# Substitutions in a minibinder against a PAS domain-containing protein

The binder covers a surface of its target, a PAS domain-containing protein, formed by a helix near the N-terminus and the neighboring strands and loops. The helix presents aromatic, methionine and acidic side chains, and the strands add a largely nonpolar patch. The starting design is a helical minibinder of 83 residues. All structures and binding changes described here are computed, and none has been confirmed by measurement.

Target sequence: MSQHLDELQEFHWMMDMLQTVDVGIVVLDRNLTVQVWNGFMESHSGLLPSEVRDKSLFSLFPTIKKEWFIKKTRPVFDLKTRAFMTWEQRPYLFKFPNYRPITGSELYMYQNITLSPLTSATGEVNYISMMIYDMTDVAVGKKQLEALQVTMSEAQESKHAL

Starting binder sequence: MRELRNALVRFIAEEFGVSEQVLQQGVDWVEKSLPPEPNEEGLAVFDREIAKYEGQAGTEEARQMVRVLRLLRRIFKRRLRNQ

Modelled complex:
């Protein structure tokens, strides 16, 4: 009885620590079912932890390509390696709306994602973590800078072309 | 539950740049030293413990404990505001 209460209290402290992180945190088991869903994920998905716990990631987010994601996660489980998804290669894994409608053309959040093994004391990987970084401001800023550089280059070429 | 809890301890320790031992020590300290219901006096208890570690010779373990205690203090304060 006391051991169960202590473990529950420790689990709540751990979950609250994850709520302080300004990035998305998801923990998946080997069946790719959701075990942890932090405040970032709740806010951007509109789904409570109780609504996603023990559910397949693919049933919750049908836009995720199942075969591709399984292939991406397999080395993390089997080889204990990290995997990365950059916004430049794939704009997002989770189709979260971008609520910055500044000129009305913003679509979805750009994401960098890190997958990491959570190794047990016996060396097994029964869980993996997913860290989701909002890269929208970086992506928009880079695209704006590139557009400005093209415009300046065209202006200089016009000067030469008398 | 225990397997997931142990995995989370390692993940959180890595994310916050602290050892699992220091993280566990900080959580244990909170559970032993503070009432389950948050109060204003609890914030002062955190501040005294943080000052204790800040006053030590600046070992890496003491710096890590300060990071853990500040994190736990933030959570405690948030719980207090949500009463």
């Amino acid at each position: 009885m006391s051991q169960h209460l202590d473990e529950l209290q420790e689990f709540h402290w751990m979950m609250d620590m994850l709520q302080t992180v300004d990035v998305g945190i998801v923990v998946l088991d080997r069946n790719l079912t959701v075990q942890v869903w932090n405040g970032f994920m709740e806010s951007h998905s509109g789904l409570l932890p109780s609504e996603v716990r023990d559910k397949s990631l693919f049933s919750l987010f049908p836009t995720i390509k199942k075969e591709w994601f399984i292939k991406k996660t397999r080395p993390v489980f089997d080889l204990k390696t990290r995997a990365f998804m950059t916004w430049e290669q794939r704009p997002y894994l989770f189709k979260f709306p971008n609520y910055r409608p500044i000129t009305g053309s913003e679509l979805y959040m750009y994401q960098n994602i890190t997958l990491s093994p959570l190794t047990s004391a016996t060396g097994e990987v029964n869980y993996i973590s997913m860290m989701i970084y909002d890269m929208t401001d970086v992506a928009v800023g880079k695209k704006q800078l590139e557009a400005l550089q093209v415009t300046m280059s065209e202006a200089q070429e016009s000067k030469h072309a008398l | 539950m225990r397997e997931l809890r142990n995995a989370l301890v390692r993940f959180i320790a890595e994310e916050f740049g602290v050892s699992e031992q220091v993280l566990q020590q900080g959580v244990d300290w909170v559970e032993k030293s503070l009432p389950p219901e948050p109060n204003e006096e609890g914030l002062a208890v955190f501040d005294r413990e943080i000052a204790k570690y800040e006053g030590q010779a600046g070992t890496e373990e003491a710096r890590q404990m300060v990071r853990v205690l500040r994190l736990l203090r933030r959570i405690f304060k948030r719980r207090l505001r949500n009463q």

Binder helix 1 lies against both the target helix and the strands, while binder helices 2 and 4 meet the target helix between Glu10 and Thr20. Each step makes one or two substitutions in the parent, meaning the best binder up to that point, and is compared with it.

## Step 1: Leu72Tyr

The predicted interaction with the target suffers in the Leu72Tyr variant, and the parent is kept. Leu72, in binder helix 4, rests against target Trp13 and Met17. The variant cannot be placed reliably, so its contacts are unknown, but a larger ring with a polar hydroxyl may fit this nonpolar site poorly.

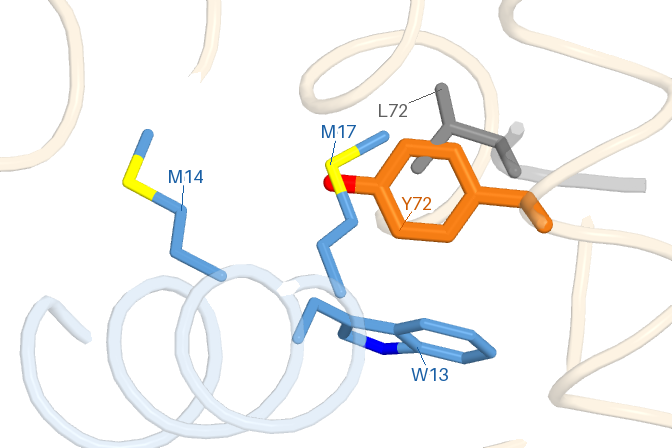
Leu72Tyr is shown with the old side chain in gray, the new one in orange, and target Trp13, Met14 and Met17 in blue. In every panel, a dashed line is a polar contact in that particular model; only those that persist from model to model count as bonds in the text.

## Step 2: Arg74Thr

Computed affinity stays flat with Arg74Thr, which is not carried forward. Arg74, in binder helix 4, only grazes target Thr20, and threonine makes no lasting contact, so there appears to be little to lose. Elsewhere, binder Glu31 comes near the similarly charged target Asp6 without evident cost.

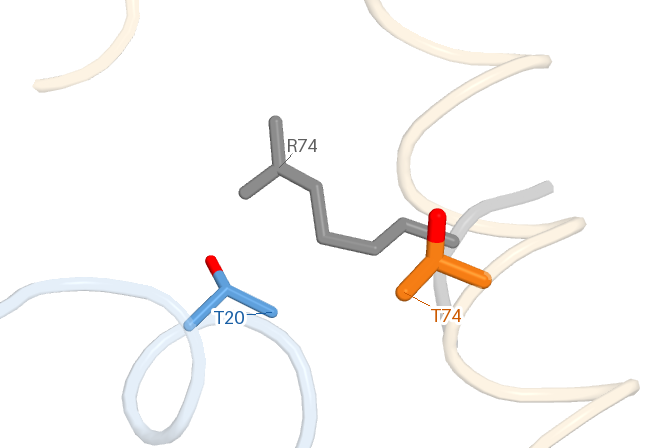
Arg74Thr is shown beside target Thr20.

## Step 3: Arg2His + Ile75Trp

The Arg2His + Ile75Trp variant is predicted to bind worse and is set aside. In the parent, Arg2 of helix 1 forms a salt bridge with target Glu7, and Ile75 of helix 4 sits among target Trp13, Asp16, Met17 and Thr20. No dependable binding geometry emerges for the variant. Mostly neutral histidine could forfeit the salt bridge, and tryptophan could crowd the target helix, but the two effects cannot be separated.

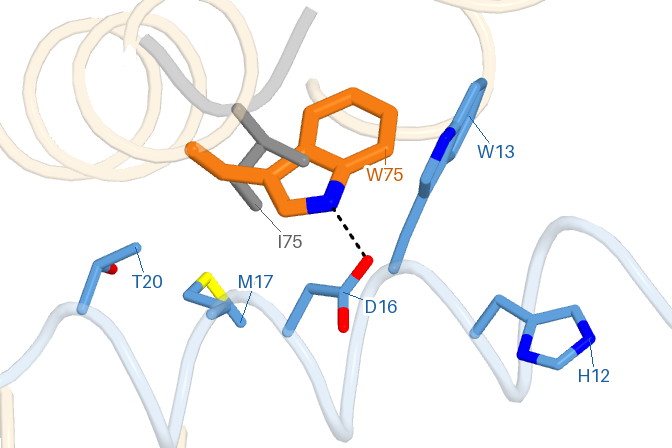
Ile75Trp is shown with target Trp13, Asp16, Met17 and Thr20.

## Step 4: Arg79Val

With Arg79Val in place, the binder is expected to underperform the parent, which is retained. Arg79, in binder helix 4, lies against target Trp13 and pairs its charge with target Asp16. The variant's placement is uncertain, but a short, neutral valine cannot form that salt bridge and may not reach the ring.

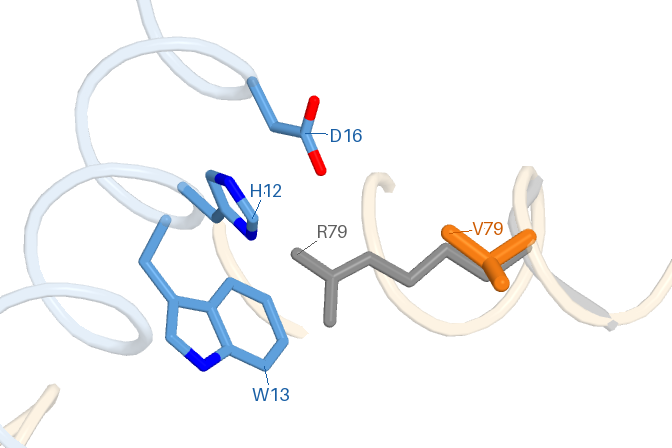
The Arg79Val variant is laid onto the parent's pose beside target His12, Trp13 and Asp16.

## Step 5: Arg79Tyr

Predicted affinity following Arg79Tyr turns out lower, so arginine stays. This variant also lacks a reliable bound structure. Tyrosine has more reach than valine and could in principle meet target Trp13, but neither offers a positive charge to target Asp16. Together, the two results suggest that the salt bridge matters.

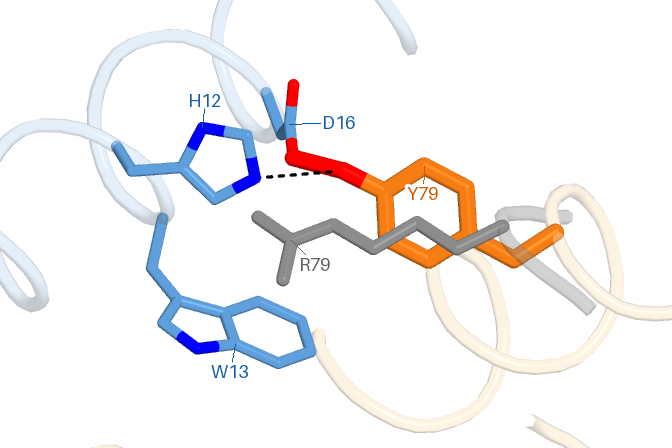
Arg79Tyr is shown with target His12, Trp13 and Asp16.

## Step 6: Glu3Val + Phe16Met

If Glu3Val + Phe16Met were made, binding would be expected to weaken, and the pair is dropped. Both sites lie in binder helix 1. Glu3 hydrogen-bonds to target Asn126 and leans on target Tyr127, while binder Phe16 covers target Val21. Valine cannot make that side-chain hydrogen bond, and methionine replaces a rigid ring with a flexible chain. Either could be responsible, and the variant's own contacts are unresolved.

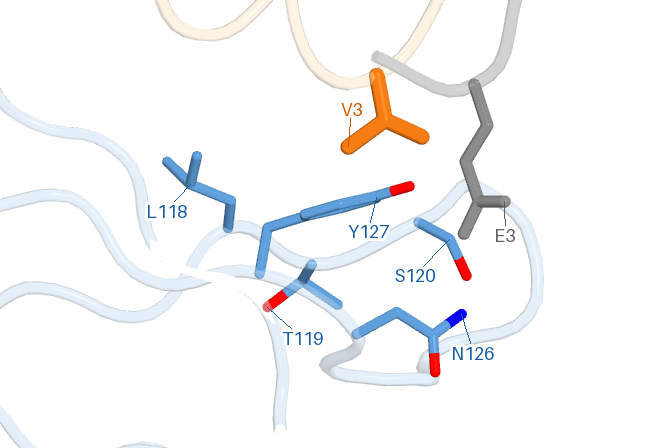
Glu3Val is shown with target Leu118, Thr119, Asn126 and Tyr127.

## Step 7: Leu4Ser + Ile75Arg

The modelled interaction suffers severely with Leu4Ser + Ile75Arg, and the parent stands. Leu4 of binder helix 1 contacts target Gln35 and Tyr127, while binder Ile75 sits against the target helix. The variant has no trustworthy pose. Serine plausibly removes packing at one site as arginine forces a charge between target Trp13 and Met17 at the other, although their shares of the loss are unknown.

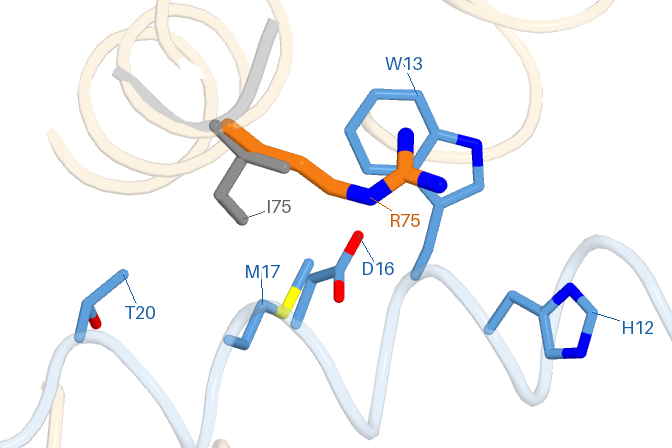
Ile75Arg is laid onto the parent's pose near target Trp13, Asp16, Met17 and Thr20.

## Step 8: Arg5Ile + Phe76Met

Computed affinity rises with Arg5Ile + Phe76Met, and this variant becomes the parent. In binder helix 1, Arg5 forms a salt bridge with target Glu10, whereas isoleucine fits against target Glu7, Glu10 and Phe11. In binder helix 4, Phe76 has no consistent contact, and methionine just brushes target Trp13.

Binder Arg2 now forms a salt bridge with target Glu10, which may compensate for the one removed. Binder Leu8 gains contact with target Met14 and binder Glu15 with target Val21, while binder Leu71 and Ile75 lose target Thr20. The new packing at position 5 is a plausible contributor, but neither substitution is tested alone.

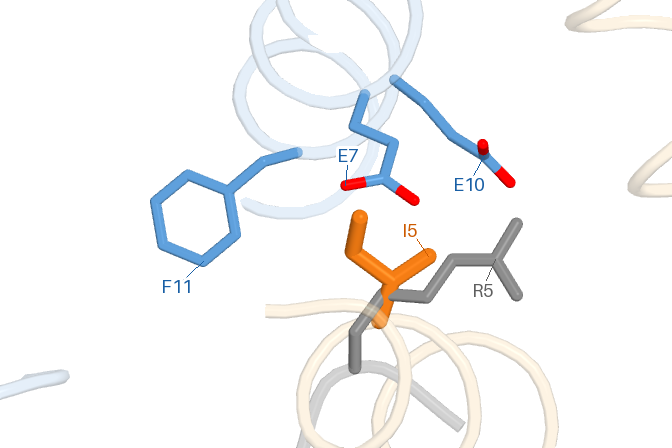
Arg5Ile is shown with target Glu7, Glu10 and Phe11, with the previous binder laid onto the new pose.

## Step 9: Leu8Gly + Ile75Asn

The Leu8Gly + Ile75Asn variant is predicted to bind far worse and is discarded. In the parent, Leu8 of helix 1 nestles among target Phe11, Met14 and Leu18, and Ile75 of helix 4 meets target Trp13, Asp16 and Met17. The variant cannot be positioned with confidence. Glycine removes a side chain and tends to destabilize helices, and asparagine puts a polar amide in place of a hydrocarbon, so both hydrophobic patches may be disrupted.

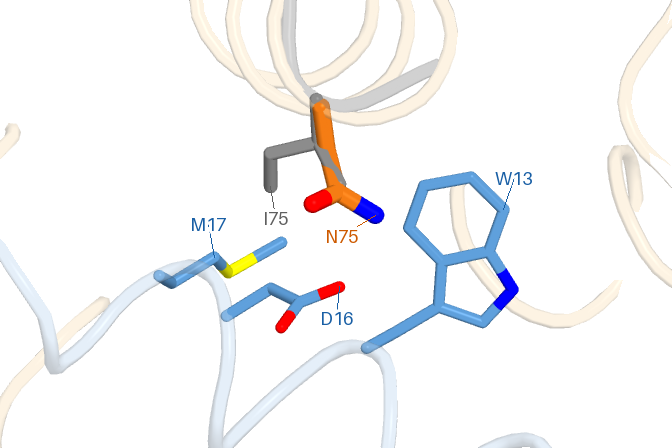
Ile75Asn is laid onto the parent's pose beside target Trp13, Asp16 and Met17.

## Step 10: Ile5Asn + Glu15Leu

With Ile5Asn + Glu15Leu in place, the binder is predicted to outperform the parent by a wide margin, and both helix 1 substitutions are carried forward. Asn5 keeps the contacts of isoleucine with target Glu10 and Phe11, reaches target Met14, and hydrogen-bonds to the backbone of target Glu7. Leu15 keeps the contact of glutamate with target Val21 and adds target Met131.

Each change appears to suit its surroundings, with an amide beside a backbone polar group and a hydrocarbon replacing a charge on a nonpolar patch, but the gain belongs to the pair. Binder Arg2 also settles against target Glu7, while binder Glu3 approaches the negative charge of target Glu124.

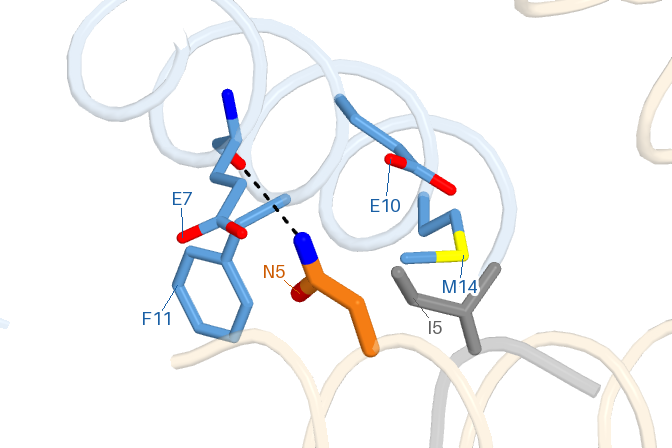
Ile5Asn is shown with target Glu7, Glu10, Phe11 and Met14.

## Step 11: Phe16His + Arg78Met

Modelled affinity following Phe16His + Arg78Met is lower, so neither is kept. Phe16 of binder helix 1 presses against target Met17 and Val21, whereas the smaller, more polar histidine only skims Met17. Position 78 of binder helix 4 is peripheral either way, exchanging a faint contact with target Gln19 for one with target Thr20. Lost phenylalanine packing is the likelier cause and would agree with step 6, though neither step isolates it.

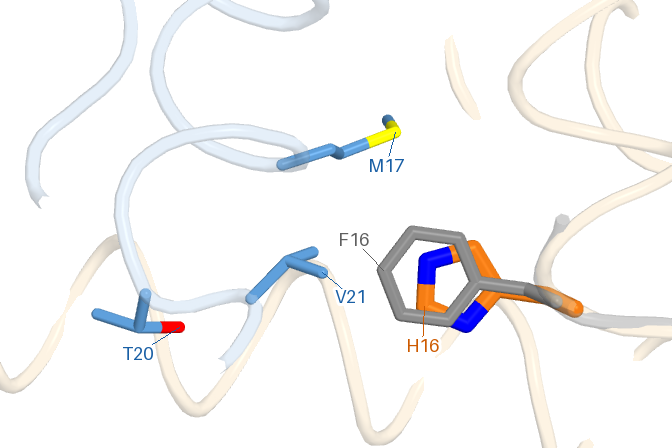
Phe16His is shown with target Met17, Thr20 and Val21.

## Step 12: Glu31Val

If Glu31Val were made, binding would be expected to improve, and this variant becomes the parent. Glu31, in binder helix 2, hydrogen-bonds to the backbone of target Glu10 but also brings its negative charge close to that residue's carboxylate. Valine gives up the hydrogen bond and lies against target Asp6, Gln9 and Glu10. Relief of repulsion along this acidic stretch, together with the broader packing, probably outweighs the lost bond.

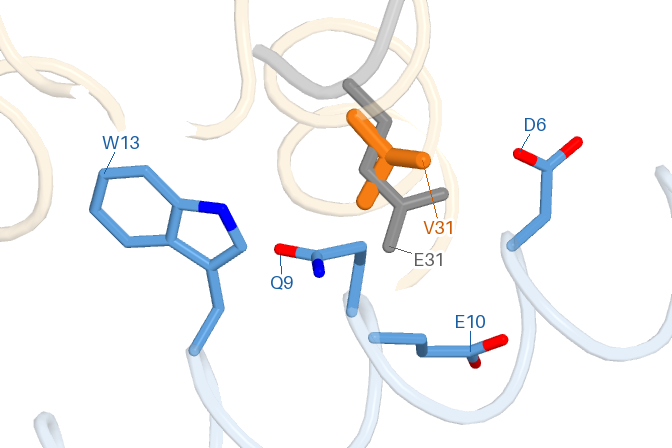
Glu31Val is shown with target Asp6, Gln9, Glu10 and Trp13.

## Step 13: Val9Ile + Phe11Tyr

The predicted interaction is essentially unaffected by Val9Ile + Phe11Tyr, and the parent remains. In binder helix 1, position 9 touches target Met14 with either side chain. Binder Phe11 sits among target Leu18, Ile25, Leu118, Ser129 and Met131, and tyrosine loses Leu18 and Met131 from that set. The contacts do not explain why this loss carries no apparent penalty.

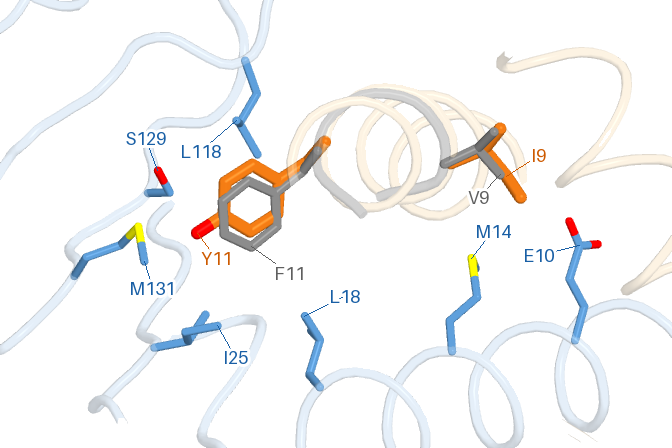
Val9Ile + Phe11Tyr is shown with target Met14, Leu18, Ile25, Leu118, Ser129 and Met131.

## Step 14: Leu71Phe

Computed affinity is about level after Leu71Phe, so leucine is retained. Leu71 of binder helix 4 contacts target Met17 and Thr20. Phenylalanine keeps only Met17, and binder Phe16 loses its contact with target Val21. The site seems to tolerate a larger hydrophobic side chain without rewarding it.

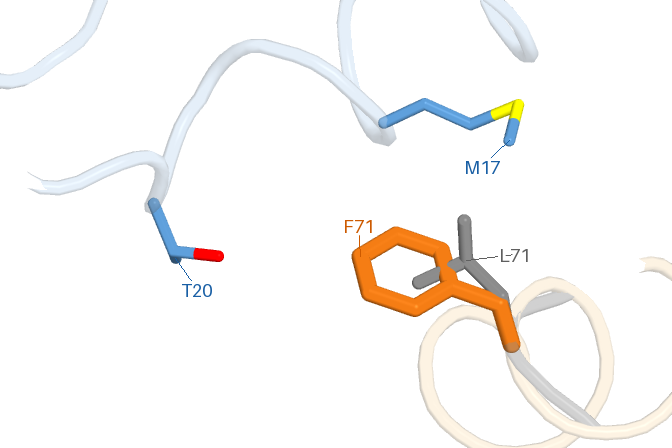
Leu71Phe is shown with target Met17 and Thr20.

## Step 15: Met1Lys + Glu3Leu

The Met1Lys + Glu3Leu variant is predicted to bind about as well as the parent and is not adopted. Met1, at the binder's N-terminus, rests on target Glu7 and Phe11, whereas lysine scarcely reaches Glu7. Leucine at binder position 3 gives up the hydrogen bond to target Asn126 and only grazes that residue and Tyr127, but it also removes the like charge near target Glu124. These effects may cancel, or both positions may contribute little.

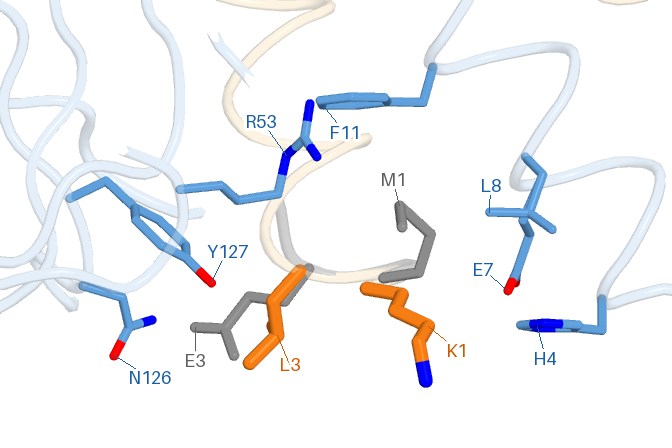
Met1Lys + Glu3Leu is shown with target Glu7, Phe11, Asn126 and Tyr127.

## Step 16: Val9Ile + Leu15Trp

With Val9Ile + Leu15Trp in place, the binder is expected to underperform the parent, which is kept. Binder position 9 again holds its contact with target Met14. In this parent, Leu15 lightly touches target Leu18, Val21, Ile25 and Met131. Tryptophan engages target Val21, Val23 and Met131 more fully, but binder Phe16 loses Val21. The bulky ring may disturb neighboring packing, although the same contact disappears harmlessly in step 14, so its loss is an incomplete explanation.

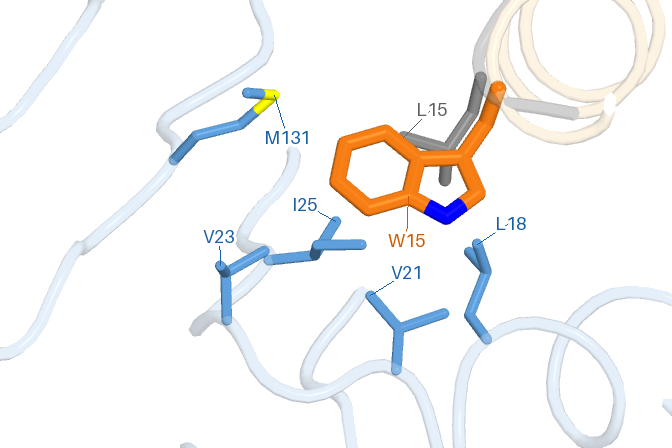
Leu15Trp is shown with target Leu18, Val21, Val23, Ile25 and Met131.

## Step 17: Gln24Lys + Val31Leu

Predicted affinity following Gln24Lys + Val31Leu is practically unchanged, and the parent stands. In binder helix 2, lysine converts the hydrogen bond between Gln24 and target Glu10 into a salt bridge. Leucine keeps the contacts of valine with target Gln9 and Glu10 but loses Asp6. A gain and a loss may offset each other, or the charge pair may be worth little more than the bond it replaces.

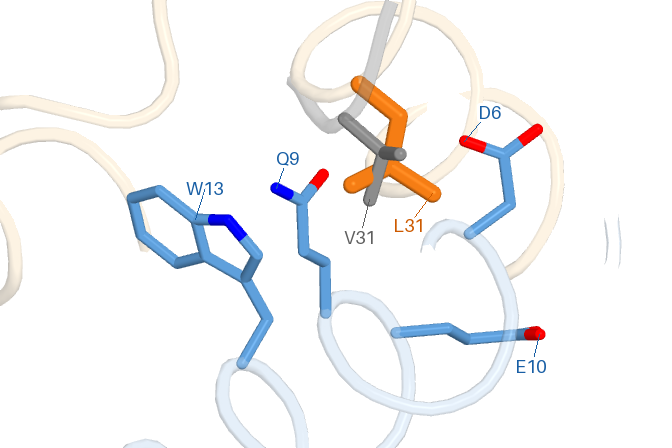
Val31Leu is shown with target Asp6, Gln9, Glu10 and Trp13.

## Step 18: Arg10His

If Arg10His were made, binding would be expected to stay much the same, so arginine is kept. Arg10 of binder helix 1 hydrogen-bonds to the backbone of target Thr119. Histidine instead lies against target Leu118, and binder Ala7 gains contact with target Tyr127. The added packing may make up for the missing bond.

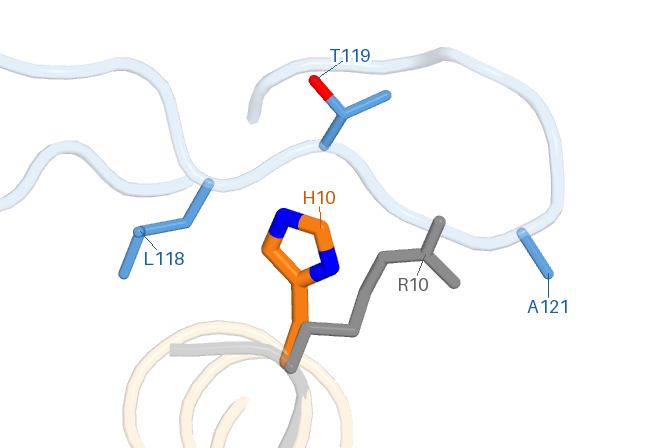
Arg10His is shown with target Leu118, Thr119 and Ala121.

## The resulting design and what the predictions favor

The best design is the one reached in step 12, which differs from the start by Arg5Asn + Glu15Leu + Glu31Val + Phe76Met. It is predicted to bind far better than the starting design, and its interface is modelled with confidence.

Final binder sequence: MRELNNALVRFIAELFGVSEQVLQQGVDWVVKSLPPEPNEEGLAVFDREIAKYEGQAGTEEARQMVRVLRLLRRIMKRRLRNQ

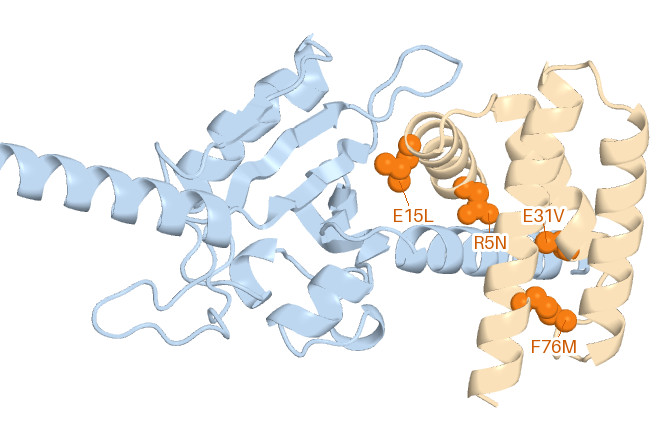
The whole final complex is shown with the target in pale blue, the binder in pale orange, and the side chains that differ from the start as orange spheres.

The predictions favor a hydrophobic face on binder helix 1, where Leu4, Leu8, Phe11, Ile12 and Phe16 span the target helix and strands. On binder helix 4 they favor medium-sized aliphatic side chains, Leu72 and Ile75, against target Trp13 and Met17, with binder Arg79 supplying a positive charge to target Asp16. They also favor a neutral aliphatic residue at binder position 31, beside target Glu10, and the combination of a hydrogen-bonding Asn5 with a moderately sized, nonpolar Leu15.

The changes to avoid are tyrosine at binder position 72, loss of the charge at 79, and an acid at 31. Evidence from paired substitutions, which is less certain, also argues against bulky or polar residues at 75, small residues at 4 and 8, tryptophan at 15, and replacement of Phe16. Binder positions 1, 10, 24, 71 and 74 accept the alternatives tried, as position 11 accepts tyrosine, without a predicted gain.